A surface that mixes arginines and carboxylates with a tyrosine and small aliphatic side chains asks a binder to accommodate both signs of charge while also covering nonpolar groups. The site considered here, spread over helices, strands and loops of acetolactate synthase from Oceanospirillales, posed that problem to an antibody Fv. All structures and binding outcomes below were computed, and none rested on an experimental measurement.

Target, possibly a single domain of the enzyme: MPQFNLHLVARNTPGCLERILNTSRVRGFEIMNFSAKLDRNERYYQIDLAVNSQRSQQSLIMQLAKQYDIRELTPVKMKRMIRSVAI

Starting Fv: VH: EVQLVESGGGLVQPGGSLRLSCAASGFTFSKADMNWVRQAPGKGLEWVGEINSKPPGATTHYAESVKGRFTISRDDSKNSLYLQMNSLKTEDTAVYYCARAEIVIVDDFIIPRGLDPWGQGTTVTVSS VL: DIVMTQTPLSLSVTPGQPASISCKSSQSLVSKNGNTLLNWVLQKPGQSPQRLIYEASKRSSGVPDRFSGSGSGTDFTLKISRVEAEDVGVYYCMQSLTPPTFGQGTKLEIK

Modelled complex:
């Protein structure tokens, strides 16, 4: 099952973290890891989201893009080889 | 044709109040973060504050120089942005612009692109 | 606050000649997502500001290709390959990594 890793910058609005998680899960993306850190100015969350799904990464991104909270979203490539047992 | 048109500027005494409006057209106003930026006579540009798109309620942030005195609000049903200015000081004399914070989707990225467009500005003069 | 420093503050150019404006930021303008959040904005005489360049080097729609931006991290340059009469105005660099801050402006005039 493909794993997708995204880094998001979200506005610090009530419910923003819950909406990200709920959108992902309701749309068939299993949450493998979620971390959120509030910036020092308390304006934005820096979020790492890892999900497993047979659905495409693009479909998740398009659903998240409908949320007003998301200011920035970048796919992260480093998770393809999380466990390199050969090395 | 995306447009922003400010209004409500004028002459006011120190300690007075004034309310600015910004009428938006040509884009989905309810989904956009909006900003106020000002320019004192002969000076550069200074960010005043922002109001985020909703939900559940629009969050605001302000420059330190205006906190507690200025309030940004929006009415999405009228595609309008407002700046309520109270306890005005002579250093608040400026042209006030509204501007949209542009965010785009490119491939699999969501990317902020800064302020675009800007309105034409409205002049506020605070003088005794 | 991120301080943006422009040089020169004033520039007088013969039509058809190139122009170059420098902008330095007190901190890197590269977001944690790898985006460079630097804009160039032009304010023509009697007009409101208009965005010319976003992401340090990308032209906004309708901006002529004689305008080009370059740089990374903290050092940025706006170049005009052949200055025209309509290019007169004040050029600002602007960062949007934090609450926006602007350079002091560079006034471009025609000789």
């Amino acid at each position: 099952m493909p794993q997708f890793n995204l880094h998001l910058v979200a506005r610090n609005t009530p419910g923003c973290l819950e909406r990200i998680l709920n959108t992902s899960r309701v749309r068939g993306f299993e949450i493998m890891n979620f971390s959120a850190k509030l910036d020092r100015n308390e304006r934005y969350y820096q979020i790492d989201l890892a999900v497993n799904s047979q659905r495409s990464q693009q479909s998740l991104i398009m659903q998240l893009a409908k949320q007003y909270d998301i200011r920035e979203l970048t796919p992260v490539k480093m998770k393809r080889m999380i466990r390199s047992v050969a090395i | 044709e995306v447009q922003l048109v400010e209004s409500g500027g004028g002459l006011v005494q120190p300690g007075g109040s004034l309310r600015l409006s910004c009428a938006a057209s040509g884009f989905t106003f309810s989904k956009a973060d909006m900003n106020w930026v000002r320019q004192a006579p002969g000076k550069g540009l200074e960010w005043v504050g922002e109001i985020n798109s909703k939900p559940p309620g629009a969050t605001t942030h302000y420059a330190e120089s205006v906190k507690g005195r200025f309030t940004i609000s929006r009415d999405d049903s009228k595609n309008s942005l407002y700046l309520q200015m109270n306890s005005l000081k002579t250093e608040d004399t400026a042209v006030y612009y509204c501007a949209r914070a542009e965010i785009v989707i490119v491939d699999d990225f969501i990317i902020p692109r800064g302020l675009d467009p800007w309105g034409q500005g409205t002049t506020v003069t605070v003088s005794s | 606050d991120i301080v943006m420093t422009q040089t020169p503050l004033s520039l007088s150019v013969t039509p058809g000649q190139p122009a170059s404006i420098s902008c330095k930021s007190s901190q890197s303008l590269v977001s944690k997502n790898g985006n460079t959040l630097l804009n160039w904005v032009l304010q023509k005489p009697g007009q409101s500001p208009q965005r010319l360049i976003y992401e340090a080097s990308k032209r906004s729609s309708g901006v002529p290709d004689r305008f080009s931006g370059s740089g990374s991290g903290t050092d940025f340059t706006l170049k005009i390959s052949r200055v025209e009469a309509e290019d007169v105005g004040v050029y600002y660099c602007m960062q949007s990594l934090t609450p926006p801050t602007f350079g002091q402006g560079t006034k471009l005039e025609i000789k």

Residues were numbered sequentially along each chain, not by an antibody scheme. Binder residues are marked heavy or light, and all others belong to the target. In the starting model, CDR-H3 lay against the target strand running from R71 to P75, CDR-L1 hydrogen-bonded to H7, E72 and T74, and heavy D33 and heavy E50 formed salt bridges with R11 and R43, respectively. Each design was made from, and compared with, the best sequence up to that point, called the template.

The complex between the target and the heavy P55R variant was predicted to be about as tight as that of the template. The CDR-H2 proline had rested against Y68, whereas the arginine only grazed it, and neighbouring heavy K54 came near the like charge of R19. The swap was not kept.

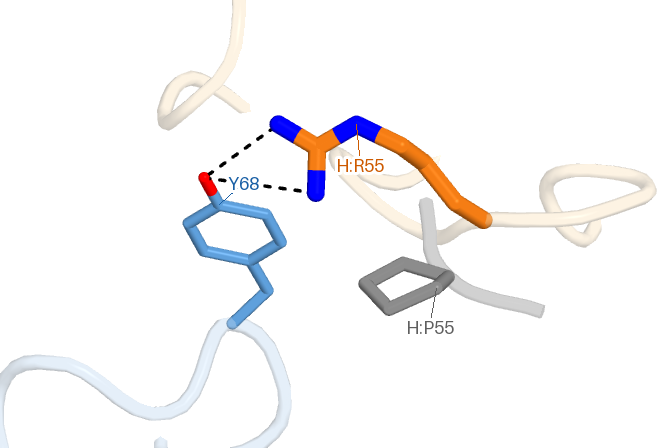
Heavy P55R beside target Y68, with the old side chain in gray, the new one in orange and the target in blue. These views use one predicted model apiece and draw its polar contacts as dashes; the description keeps to bonds found in a majority of the models.

The heavy S53W + heavy I103Y variant showed far poorer predicted binding. In the template, the serine lay at the edge of R11 and Y68, and the isoleucine packed against R71. The variant could not be placed reliably on the target. Two bulky aromatic groups may have crowded the interface, but their effects could not be separated, and both were dropped.

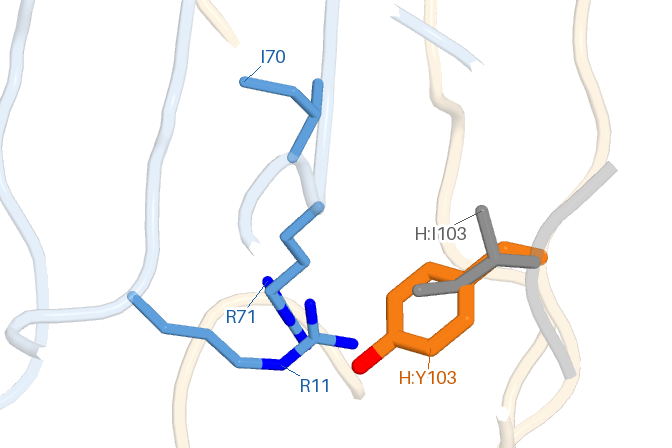
Heavy I103Y, laid onto the template's pose, with target R11, I70 and R71.

Computed for heavy P56Y + light L37Y + light P99D: tighter binding to the target. Heavy position 56 exchanged a contact with P14 for one with R19. Light L37 had scarcely reached R71 and E72, while the tyrosine hydrogen-bonded to E72. In CDR-L3, the proline's packing against R43 became a salt bridge from the aspartate. Light N33 also traded a hydrogen bond to H7 for one to E72. Better pairing of the target's charges plausibly helped, although no swap was tested alone. All three entered the template.

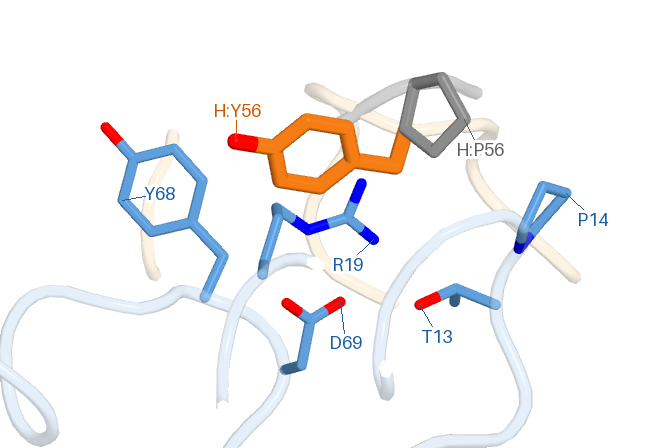
Heavy P56Y among target T13, P14, R19, Y68 and D69.

For heavy N52T, the prediction was that binding went up. Both asparagine and threonine lay against R11 from this CDR-H2 position, and elsewhere light Y37 added packing against E72. The compact, branched threonine may have fitted better beside the arginine, but the contacts gave no clear reason. The swap was carried forward.

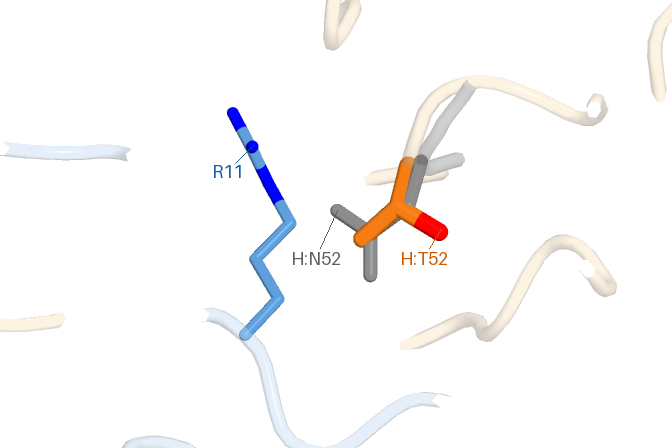
Heavy N52T next to target R11.

The complex with the heavy I110L variant was modelled as much less tight than that of the template. This CDR-H3 isoleucine had contacted A65, I70, E72 and L73 while its backbone hydrogen-bonded to that of L73. Leucine preserved all of this except the A65 contact, and heavy D108 lost its hydrogen bond to Q57. Since the two side chains are isomers, the penalty pointed to shape more than hydrophobicity. Isoleucine was retained.

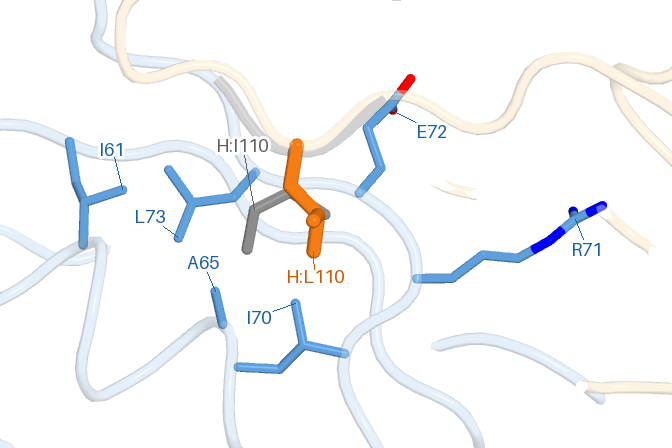
Heavy I110L with target I61, A65 and I70 through L73.

The heavy P55R variant, made this time on the updated template, showed better predicted binding. Arginine now packed against Y68 as proline had, heavy S53 joined it there, and heavy P112 lost its contact with R71. The earlier neutral result suggested that the benefit depended on the intervening swaps, perhaps heavy T52 and heavy Y56 in the same loop. This design became the template.

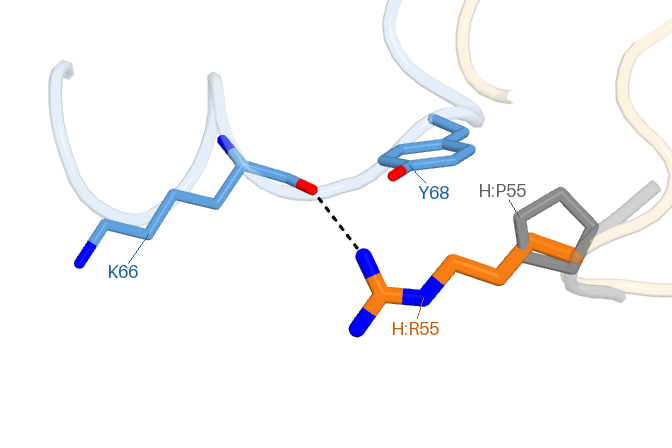
Heavy P55R near target K66 and Y68.

Computed for heavy I110L on this new template: much weaker binding. Leucine again gave up A65, touching I70 instead, while keeping E72, L73 and the backbone hydrogen bond. A new hydrogen bond from heavy H61 to R43 and restored packing of heavy P112 against R71 did not compensate. The repeated loss suggested that isoleucine's branching let it reach the helix at A65 while staying paired with the strand. The swap was discarded.

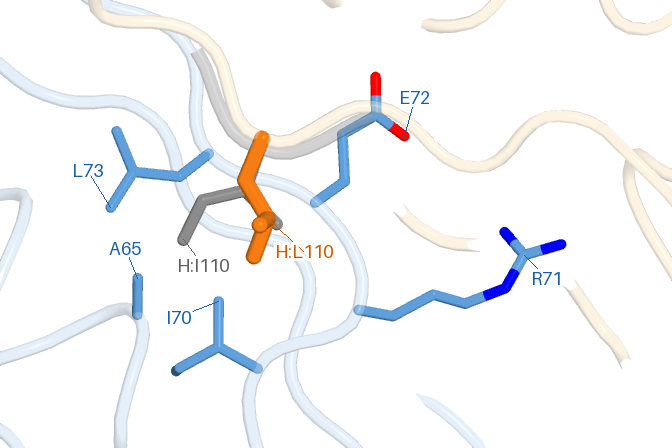
Heavy I110L surrounded by target A65, I70, R71, E72 and L73.

For light D99L, predicted binding was sharply down. The aspartate had formed a salt bridge with R43, and with leucine no dependable model of the complex emerged. Leucine is similar in size but offers a guanidinium group neither charge nor hydrogen-bond acceptors, so this single swap argued that the template relied on the ion pair. Aspartate stayed.

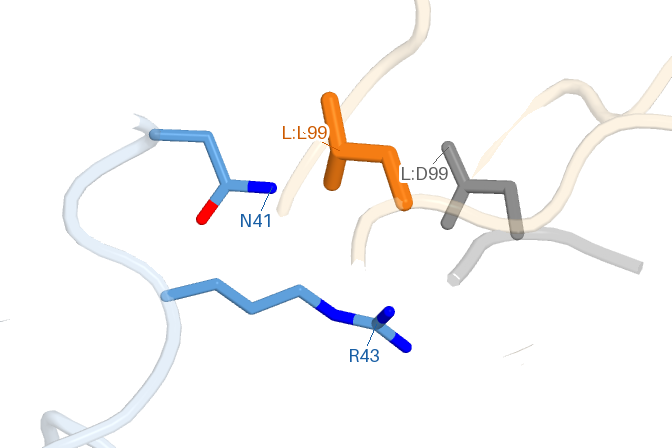
Light D99L with target N41 and R43.

The heavy R55K + light D99P variant was predicted to bind far less tightly than the template and was set aside. It replaced the arginine lying against Y68 and the aspartate paired with R43, and its binding mode was left uncertain. Loss of the salt bridge was a plausible cause. However, the starting design had docked with proline at light position 99, so the lysine or the changed background may also have mattered.

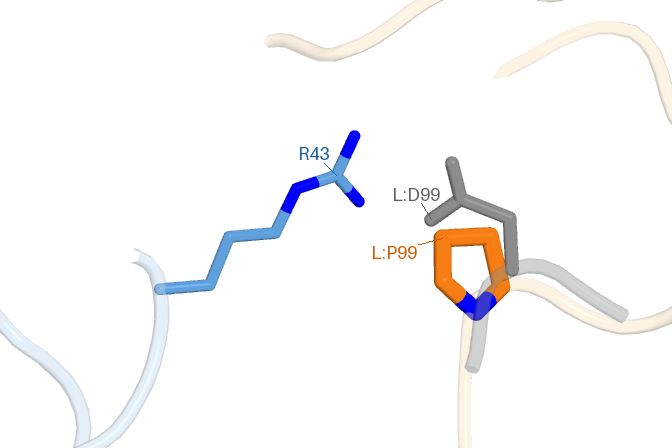
Light D99P, superimposed on the template's pose, beside target R43.

The light L97G variant showed poorer computed binding. This CDR-L3 leucine had made only marginal contact with R71, whereas glycine formed a backbone hydrogen bond to it, and heavy D108 gained packing against P75. These gains did not explain the decline. Glycine may have loosened the loop that carried light D99, and the template kept its leucine.

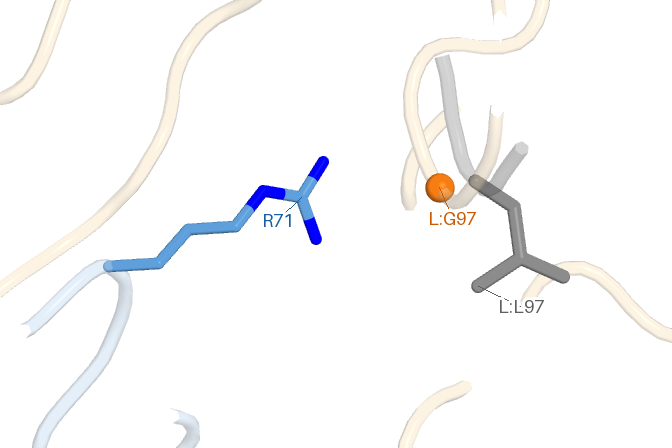
Light L97G next to target R71.

Computed for heavy F109V: weaker binding to the target. The CDR-H3 phenylalanine had covered T74 and P75 at the end of the strand, while valine merely brushed these residues and L73. Heavy D108 picked up a contact with Q58, but valine was probably too short to replace the surface buried by the ring. The swap was not adopted.

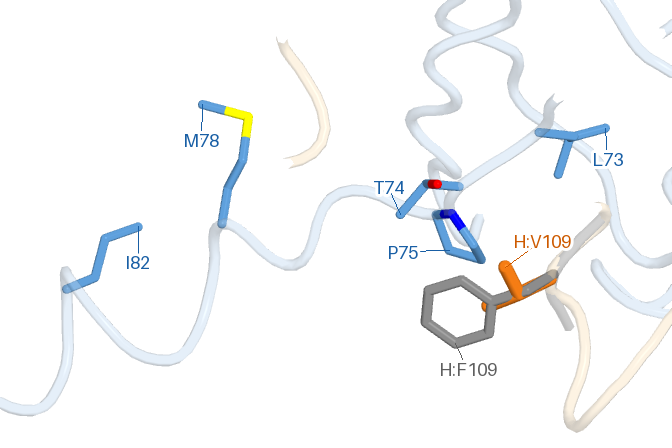
Heavy F109V with target L73, T74, P75, M78 and I82.

For heavy I111V + light Y37N + light D99M, predicted binding fell steeply. Heavy position 111 remained at the fringe of R71 with either residue. The shorter light N37 lost the tyrosine's hydrogen bond to E72 and found no lasting contact, while light M99 lay against R43 without being able to pair with its charge. The two lost polar interactions were the likelier causes, though their shares were unresolved. The template was unchanged.

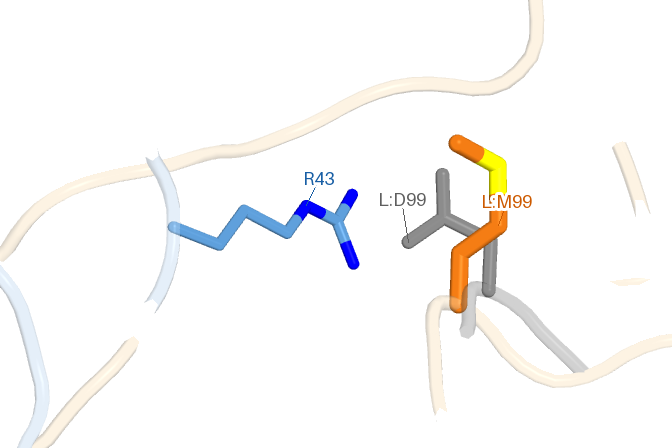
Light D99M beside target R43.

The complex with the heavy D33R + heavy D108G + light D99Y variant was predicted to be far weaker than that of the template. Heavy D33 had paired with R11 and light D99 with R43, while heavy D108 had hydrogen-bonded to Q57 and touched I61. No trustworthy placement was obtained. Removing three carboxylates and adding an arginine probably suited this arginine-bearing surface poorly, and none of the swaps was kept.

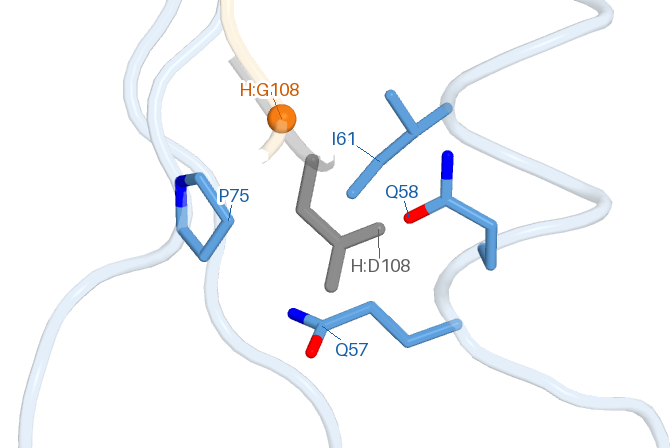
Heavy D108G with target Q57, Q58, I61 and P75.

The heavy F109Y + light N33D + light G34E variant showed much poorer predicted binding and was rejected. In the template, heavy F109 covered T74 and P75, light N33 packed against H7 and hydrogen-bonded to E72 and T74, and light G34 made no persistent contact. The variant's own contacts could not be assigned with confidence. Two new acids in CDR-L1, one replacing a hydrogen-bond donor, may have repelled E72, although the tyrosine hydroxyl could also have interfered.

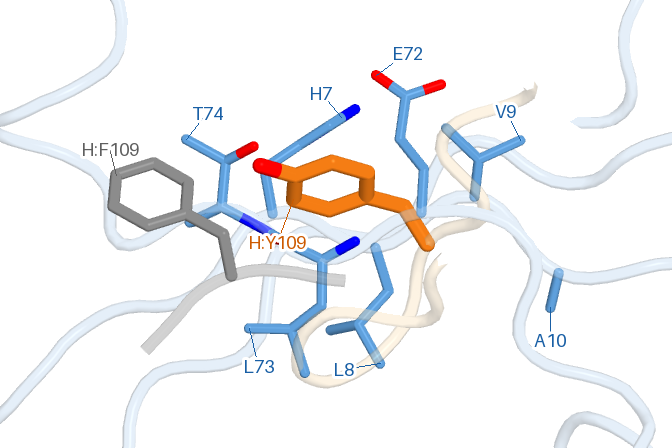
Heavy F109Y, overlaid on the template's pose, with target H7 through A10 and E72 through T74.

Computed for heavy D33N: weaker binding to the target. The CDR-H1 salt bridge with R11 gave way to glancing contacts with R11 and Y68. Heavy Y56 also lost its packing against Y68 and D69, as did heavy I103 against R71, while new contacts arose with T13, R43 and Q58. Because asparagine nearly preserves the shape of aspartate, the missing charge was the probable cause. Aspartate was retained.

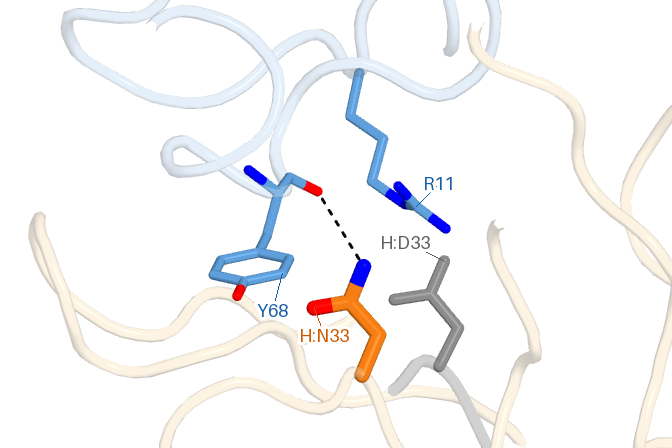
Heavy D33N near target R11 and Y68.

For heavy I105L + light G34P, predicted binding was up. The CDR-H3 isoleucine had packed against M62 and A65, whereas leucine only skimmed these residues and I61. Light position 34 had no stable target contact before or after, and heavy D108 lost its hydrogen bond to Q57. The contacts therefore did not account for the gain. Proline may have stiffened CDR-L1 between its two hydrogen-bonding asparagines, but neither swap was isolated. Both were carried forward.

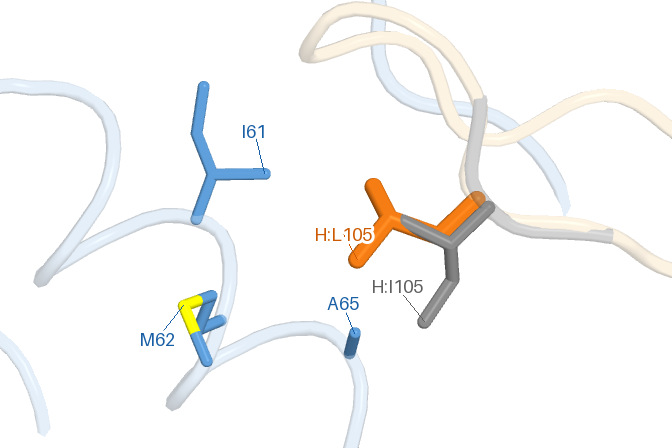
Heavy I105L with target I61, M62 and A65.

The heavy T59N + light D99L variant was expected to bind far less tightly than the template. The CDR-H2 threonine had been only peripheral to R11, while the aspartate had supplied the salt bridge with R43, and modelling yielded no reliable complex. Light D99L alone had already caused a similar fall, so it was probably sufficient here, leaving the effect of heavy T59N unknown. Neither swap was kept.

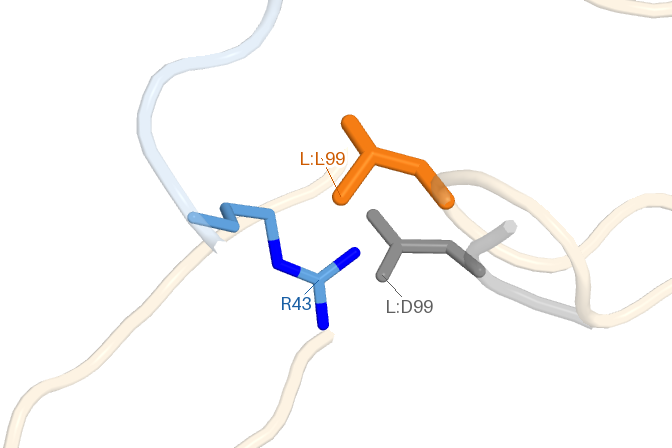
Light D99L next to target R43.

The best design overall carried heavy N52T + heavy P55R + heavy P56Y + heavy I105L + light G34P + light L37Y + light P99D. It was predicted to bind far better than the starting Fv, and its interface was modelled with confidence.

Final Fv: VH: EVQLVESGGGLVQPGGSLRLSCAASGFTFSKADMNWVRQAPGKGLEWVGEITSKRYGATTHYAESVKGRFTISRDDSKNSLYLQMNSLKTEDTAVYYCARAEIVLVDDFIIPRGLDPWGQGTTVTVSS VL: DIVMTQTPLSLSVTPGQPASISCKSSQSLVSKNPNTYLNWVLQKPGQSPQRLIYEASKRSSGVPDRFSGSGSGTDFTLKISRVEAEDVGVYYCMQSLTDPTFGQGTKLEIK

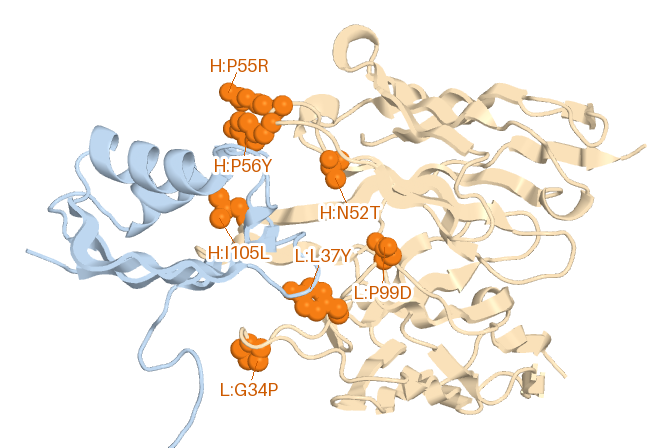
The whole final complex, with the target in pale blue, the binder in pale orange and the side chains that differ from the start as orange spheres.

Taken together, the predictions favored carboxylates opposite the target's arginines. Light D99 paired with R43 and heavy D33 with R11 and R71, and a single neutral swap at either position weakened computed binding. Heavy E50 added a further salt bridge to R11 in the final model. Around target E72, the favored arrangement was a set of neutral hydrogen-bond donors, namely light N33, light N35 and light Y37.

The nonpolar part of the site called for particular shapes: isoleucine at heavy position 110, bridging A65 and the strand at L73, and phenylalanine at heavy position 109, over T74 and P75. In CDR-H2, the models favored heavy T52 against R11 and, in this background, heavy R55 beside heavy Y56 against Y68. Heavy L105 and light P34 were supported only as a pair. The predictions argued against neutralizing heavy D33 or light D99, substituting leucine for heavy I110, shrinking heavy F109 and placing glycine at light position 97. On the less direct evidence of combined swaps, they also disfavored bulky aromatics at heavy positions 53 and 103 and added acids in CDR-L1 near target E72.